# Tuning a nanobody against a SpoIIAA-like protein

Target, a SpoIIAA-like protein from Aliiroseovarius: MYTATYFDDQKFLLIRCSAHARFASLTARIAEWVIAIDAPRGRRVLVDLRQLRTIDRPNEGPAEYVQMQRKLLRDYPAASKLALLAPRPEIFVLARIFEQSAQDHVPTEIDVFRNGADALAFLGVAAEDVDDFVRSLGDGRRLD

Starting nanobody: EVQLVESGGGLVQAGGSLRLSCVASGINVSINLLAWYRQPPGNERDWVATIYGGLRIYADSVKGRFTVSRDNAKNTLYLQMNSLEPEDTATYYCWDLDHGIWGQGTLVTVSS

Predicted starting complex, target first:
């Protein structure tokens, strides 16, 4: 299960998952939430995968999955930054597949990180702990 | 039973080449997600390369030097390692996402 919270003042979208999330549906979820908020340009996205332990396989074969990801990301707004935080080595490779599926097909700068401080730095945030940073943002609005 | 068996490691001088193999059984390399990882001495396992959906994906540290490929008929994943550097010294593992299974690893040592 994914959750999404948008912090309008900071142009910051936080996506988190439970231990059992369908990673294959992540792109569709992001696209849905991005459209729903009608977000301003320059939005920063953190996909927090720290709790993810197991995932369902996509129903599609590998080639079809990659093509589906590209199609869903086509309308993703320009000048956004998206960081995937995936400390577990197994999840890191899935995050890299997501990042490479999108690379050169969207104007969004996407990267994958094993620690929160590096992910936040990529997003232009000087903080060492994700939970402390998110708490400092105050109330956001839920999109899920 | 799912098994992954790596081979092809050894000692090589800097600038040299090696080809690693990961022979899989109980899974299908064309459908299942298999990836190469490495564990340098005294460090955590790091992702190296994978092939998925027509994508050949590499860690920045090996891009341009390593090539991942597969042979579906032999159910085997390969890693061609060129222009090897001492920093490439590690035990190399094949990993299967669907079952959470690692191979036993093959040691690559690059001497200066």

Residues are numbered sequentially along each chain, not by an antibody scheme. The site centres on a target helix bearing Phe92, Val93, Leu94 and Ile97, which the binder covers with its framework and all three CDR loops. On one flank, a target loop presents Arg57 and Pro62; on another, target Arg114 forms salt bridges with binder Glu44 and Asp46.

Every structure and effect on binding here is a computational judgement, not a measurement. Each mutant is compared with the parent sequence, the best design up to that point.

## Around the central helix

Ala35Leu+Gly53Ser scores below the parent sequence. Binder Leu35 rests on target Val93, which alanine only grazes, and Ser53 settles against target Pro62. However, binder Tyr37 stops packing against target Pro89, and Leu55 leaves target Val66 and Gln100. Extra bulk may displace these neighbours, though either replacement could be responsible.

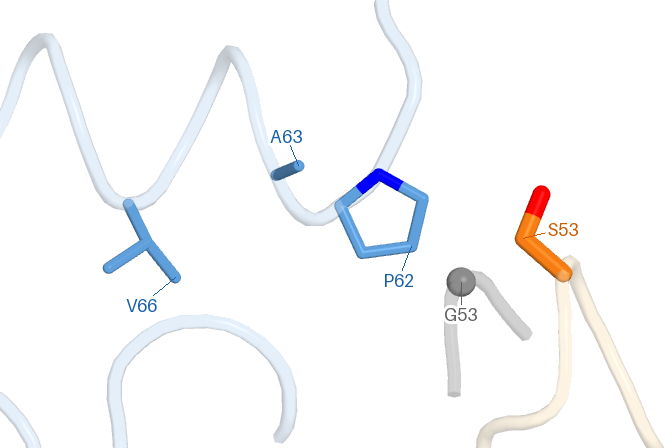
Gly53Ser is shown with the old residue in gray, the new in orange, and target Pro62, Ala63 and Val66 in blue. These views use one predicted model apiece and draw its polar contacts as dashes; the text follows the consensus of the predictions, so the two can differ.

With Leu33Phe+Thr50Ile, the modelled interface deteriorates. Binder Phe33 keeps leucine's contact with target Ile97 and adds Pro58 and Leu94, while Ile50 extends from target Val93 to Ile97. Binder Ile31 gains target Pro62 but loses its backbone hydrogen bond to Arg57, and Trp47 parts from target Val93. More hydrophobic contact need not mean a better fit.

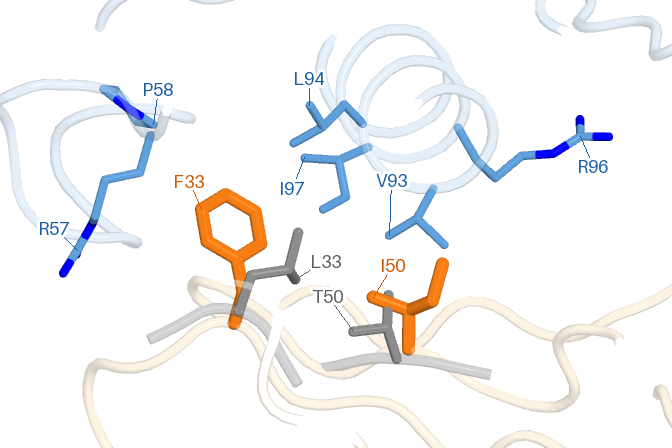
Leu33Phe+Thr50Ile appears with target Pro58, Val93, Leu94 and Ile97.

Ile57Tyr leaves predicted binding about the same and is not adopted. The ring lies against target Ile97 and Gln100, as isoleucine does. Shifts elsewhere may cancel: for example, target Gln100 gains a hydrogen bond to the backbone of binder Tyr58 but loses contact with binder Leu55.

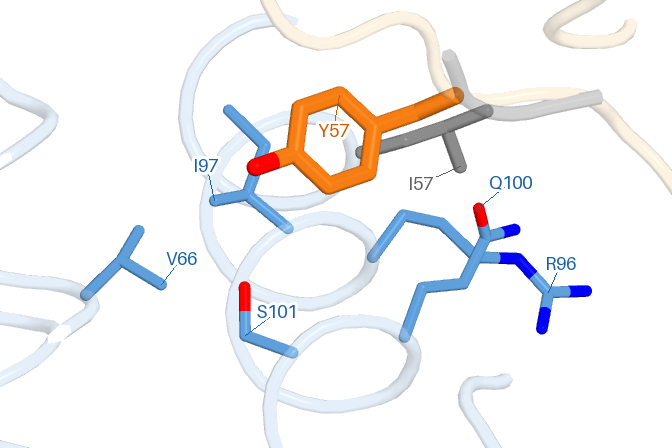
Ile57Tyr is drawn beside target Arg96, Ile97 and Gln100.

For Thr50Leu+Asp98Asn, the predicted effect is strongly negative. In the parent sequence, binder Thr50 touches target Val93 and Asp98 pairs with the positive charge of target Arg57. The mutant enlarges the first and neutralises the second, but it cannot be placed reliably on the target, so the cause stays unresolved.

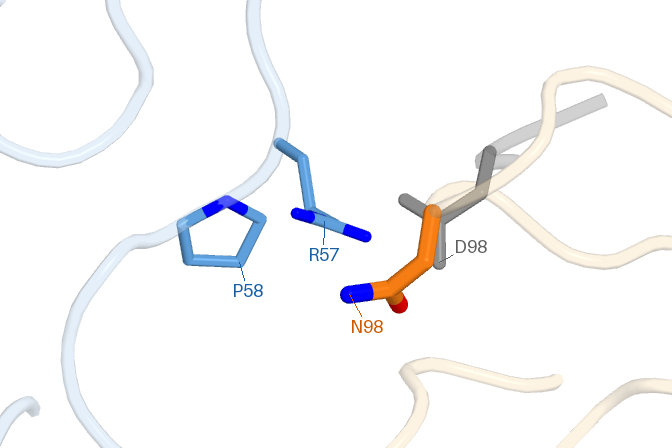
Asp98Asn is shown with target Arg57 and Pro58.

Ile57Arg is a far poorer predicted binder, with no dependable model of its complex. The original isoleucine sits against target Ile97 and Gln100, close to Arg96. A positive charge here may be repelled by that arginine, and would be costly to shield from water.

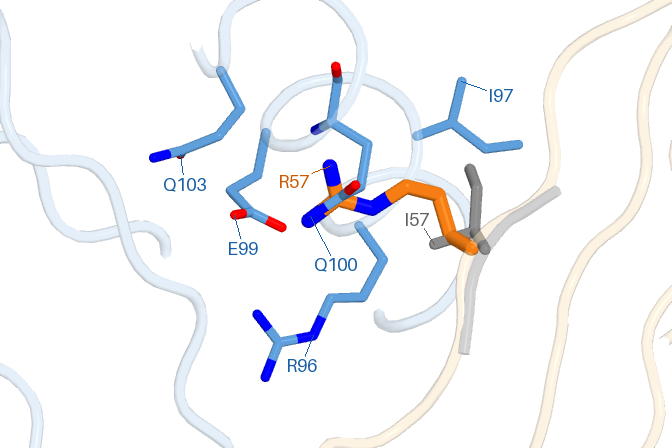
Ile57Arg is laid onto the parent's pose near target Arg96, Ile97 and Gln100.

## CDR3 and the rim of the site

Gly100His scores level with the parent sequence, which stays unchanged. This CDR3 glycine has no consistent target contact, and histidine only brushes target Ile55 and Glu90. The position seems to have room, but offers the ring little to hold.

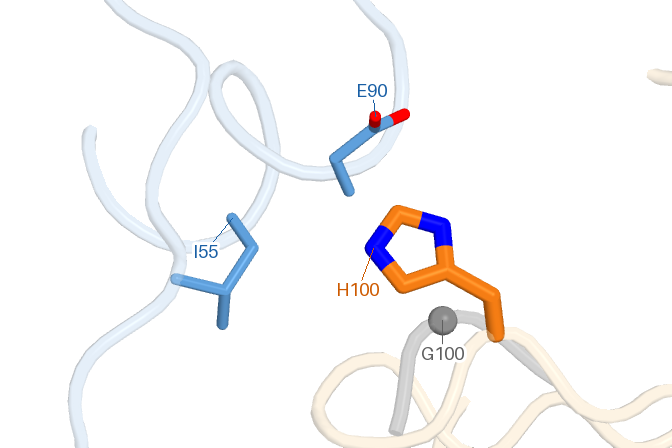
Gly100His appears next to target Ile55 and Glu90.

Gly53Ile+Leu97Lys is expected to hurt binding severely. Beforehand, binder Gly53 skims target Pro62, Ala63 and Val66, and Leu97 leans on target Leu94; afterwards, the binding orientation is uncertain. Crowding at the glycine and a charge on a hydrophobic patch are both plausible causes.

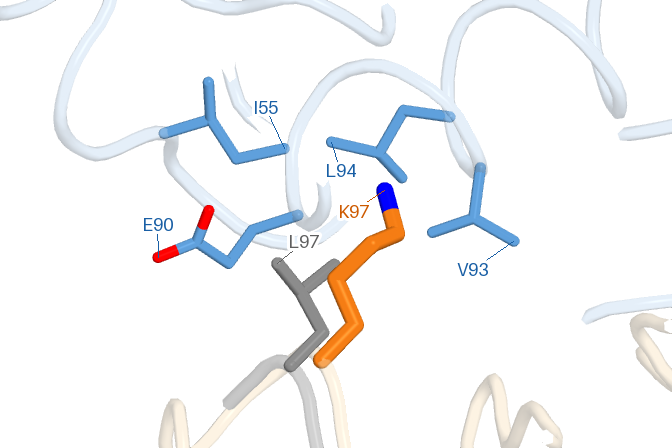
Leu97Lys is overlaid on the parent's pose among target Ile55, Glu90, Val93 and Leu94.

The predicted effect of Ser30Gly is neutral, and serine stays. Either residue at this CDR1 position only just reaches target Pro62. Neighbouring binder Ile31 loses its backbone hydrogen bond to target Arg57, suggesting that this bond is dispensable.

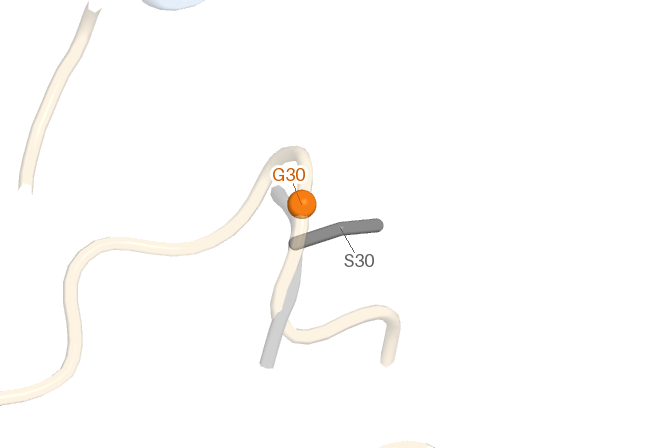
Ser30Gly is shown with no target residue close enough to draw.

With Leu97Ile, the modelled interface improves, and the replacement joins the parent sequence. Where leucine meets target Leu94, isoleucine lies against Glu90 and Val93, and binder Trp95 now also engages target Pro89. Isoleucine is the same size but branches nearer the backbone, so the benefit probably comes from shape.

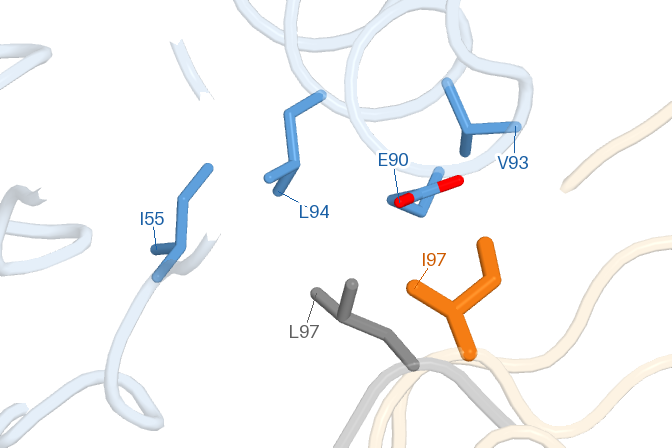
Leu97Ile is drawn among target Ile55, Glu90, Val93 and Leu94.

## CDR2 and the surface facing target Val93

Gly53Ile, now on its own, scores below the updated parent sequence. Isoleucine presses on target Pro62, which glycine only skims, while binder Tyr52 loses target Tyr65, Leu55 loses target Val66, and Leu33 loses target Val93. A side chain here may prop CDR2 away from the surface.

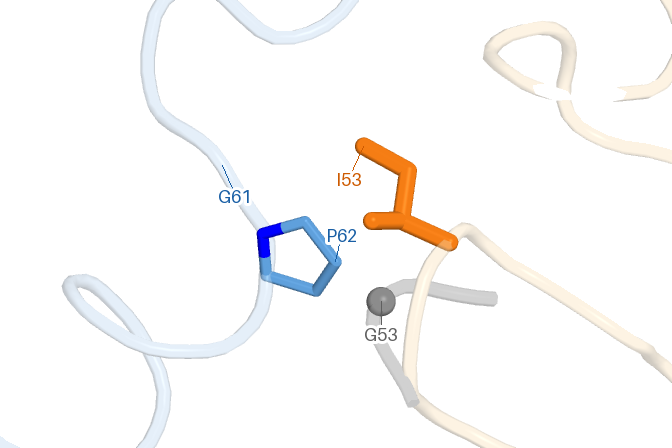
Gly53Ile is shown near target Gly61 and Pro62, with the old binder laid onto the new pose.

Leu55Ile makes a poorer predicted binder. The side chain keeps target Val66 but trades Gln100 for Pro62, and binder Tyr52 and Leu33 again lose target Tyr65 and Val93, respectively. The branching that suits CDR3 apparently fits less well here.

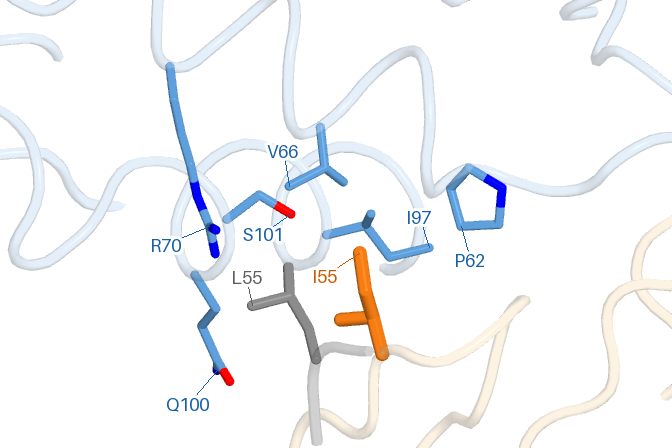
Leu55Ile appears with target Pro62, Val66, Ile97 and Gln100.

The modelled interface deteriorates sharply with Ala35Gln. Glutamine makes fuller contact with target Val93 than alanine does, but binder Leu33 comes off target Val93 and Leu94, and Tyr37 no longer packs against target Pro89. That last loss also accompanies leucine at position 35, suggesting limited space. Burying a polar amide may add to the cost.

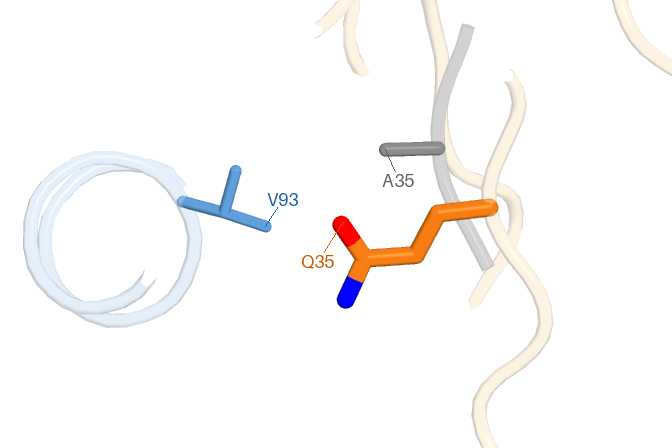
Ala35Gln is drawn beside target Val93.

Tyr52His is expected to hurt binding. Tyrosine spans target Pro62, Tyr65 and Ile97, whereas histidine meets Pro58 and Pro62. Binder Leu33 and Leu55 also lose some packing. The smaller, more polar ring probably covers this hydrophobic patch less well.

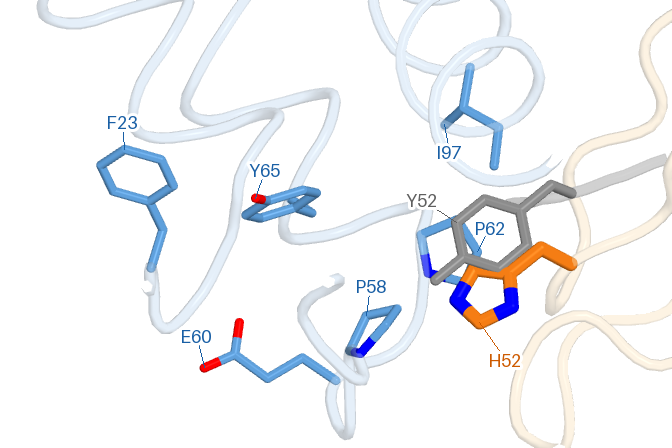
Tyr52His is shown among target Pro58, Pro62, Tyr65 and Ile97.

Tyr52Trp+Gly54Gln scores above the parent sequence, and both replacements are carried forward. Binder Trp52 retains tyrosine's partners and adds target Gly61, while Gln54 grazes target Pro62 from a position that previously had no stable contact. Among other shifts, binder Leu55 moves from target Val66 to Ile97. The broader ring is a plausible contributor, but neither replacement is tested alone.

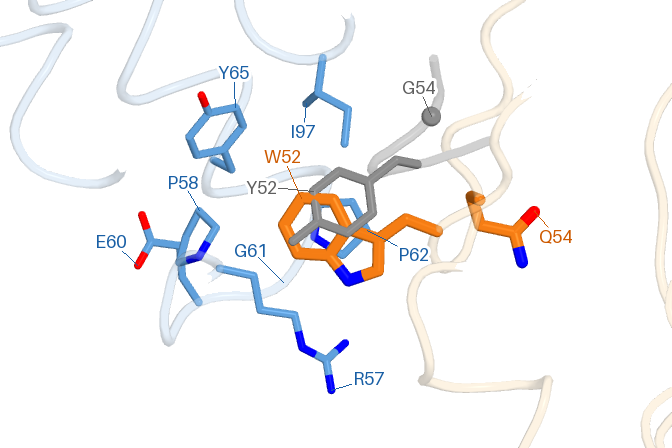
Tyr52Trp+Gly54Gln appears with target Gly61, Pro62, Tyr65 and Ile97.

## Beside target Arg96 and Arg57

For Ile57Trp+Asp98Asn, the predicted effect is negative. Binder Trp57 keeps target Ile97 and Gln100 but loses Arg96, and binder Trp52 and Leu55 both withdraw from target Ile97. Asn98 still touches target Arg57, without aspartate's salt bridge. Disturbed packing, the lost charge pair or both could be responsible.

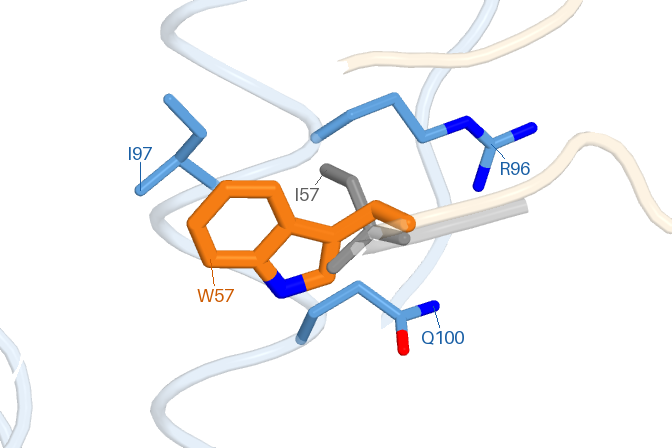
Ile57Trp is drawn with target Arg96, Ile97 and Gln100.

Asp98Tyr gives a better predicted binder and is kept. In place of the salt bridge to target Arg57, tyrosine lies along target Ile55, Asp56 and Arg57 and hydrogen-bonds to the backbone of Asp56. Binder Trp95 gives up target Val93. Exposed salt bridges compete with water, which may explain why a well-seated ring can outweigh one.

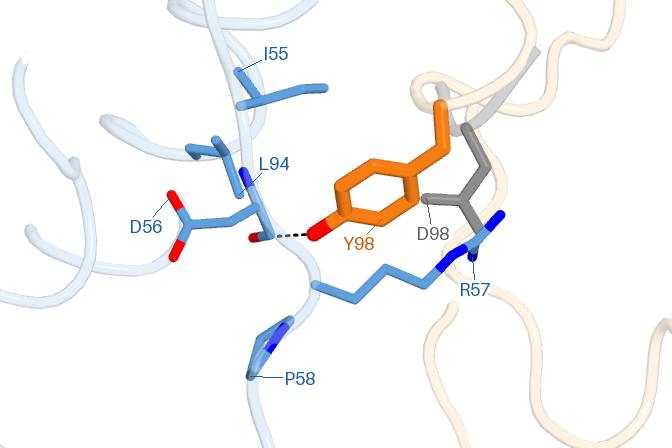
Asp98Tyr is shown alongside target Ile55, Asp56 and Arg57.

## The whole interface

The best design carries Tyr52Trp+Gly54Gln+Leu97Ile+Asp98Tyr. It is a far better predicted binder than the starting nanobody, and its interface is modelled with confidence.

Final sequence: EVQLVESGGGLVQAGGSLRLSCVASGINVSINLLAWYRQPPGNERDWVATIWGQLRIYADSVKGRFTVSRDNAKNTLYLQMNSLEPEDTATYYCWDIYHGIWGQGTLVTVSS

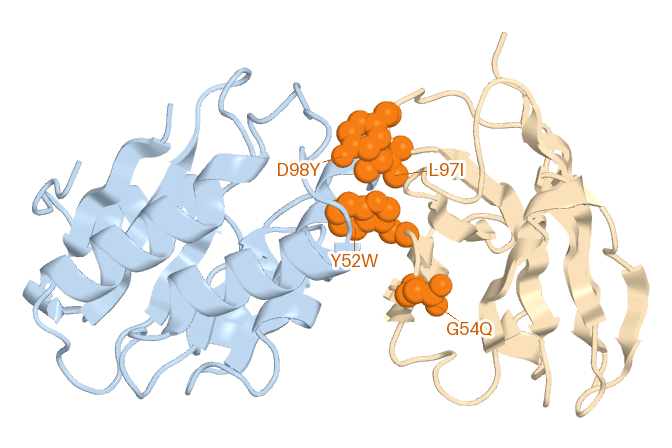
The final complex shows the target in pale blue and the binder in pale orange, with side chains that differ from the start as orange spheres.

The predictions favor closely fitted hydrophobic side chains over the target helix. Binder Leu33, Leu55 and Ile57 gather around target Ile97, while isoleucine at binder position 97 fits against target Ile55, Glu90, Val93 and Leu94. Toward the target loop, they favor large aromatics: tyrosine at 98 for packing and a backbone hydrogen bond, and tryptophan at 52, introduced together with Gln54, over target Pro58, Gly61, Pro62 and Tyr65.

Binder Tyr37, Trp95 and Trp102 surround target Pro89, Trp47 covers target Phe92 and Arg96, and Glu44 and Asp46 pair with target Arg114. These binder positions are never varied, so their preferences remain untested.

On the binder, the predictions favor keeping positions 35 and 53 small, and avoiding histidine at 52, isoleucine at 55 and arginine at 57. Bulkier residues at 33 and 50, tryptophan at 57, lysine at 97 and asparagine at 98 are also suspect, though seen only in paired replacements. Throughout, a new contact has to be weighed against the packing it displaces.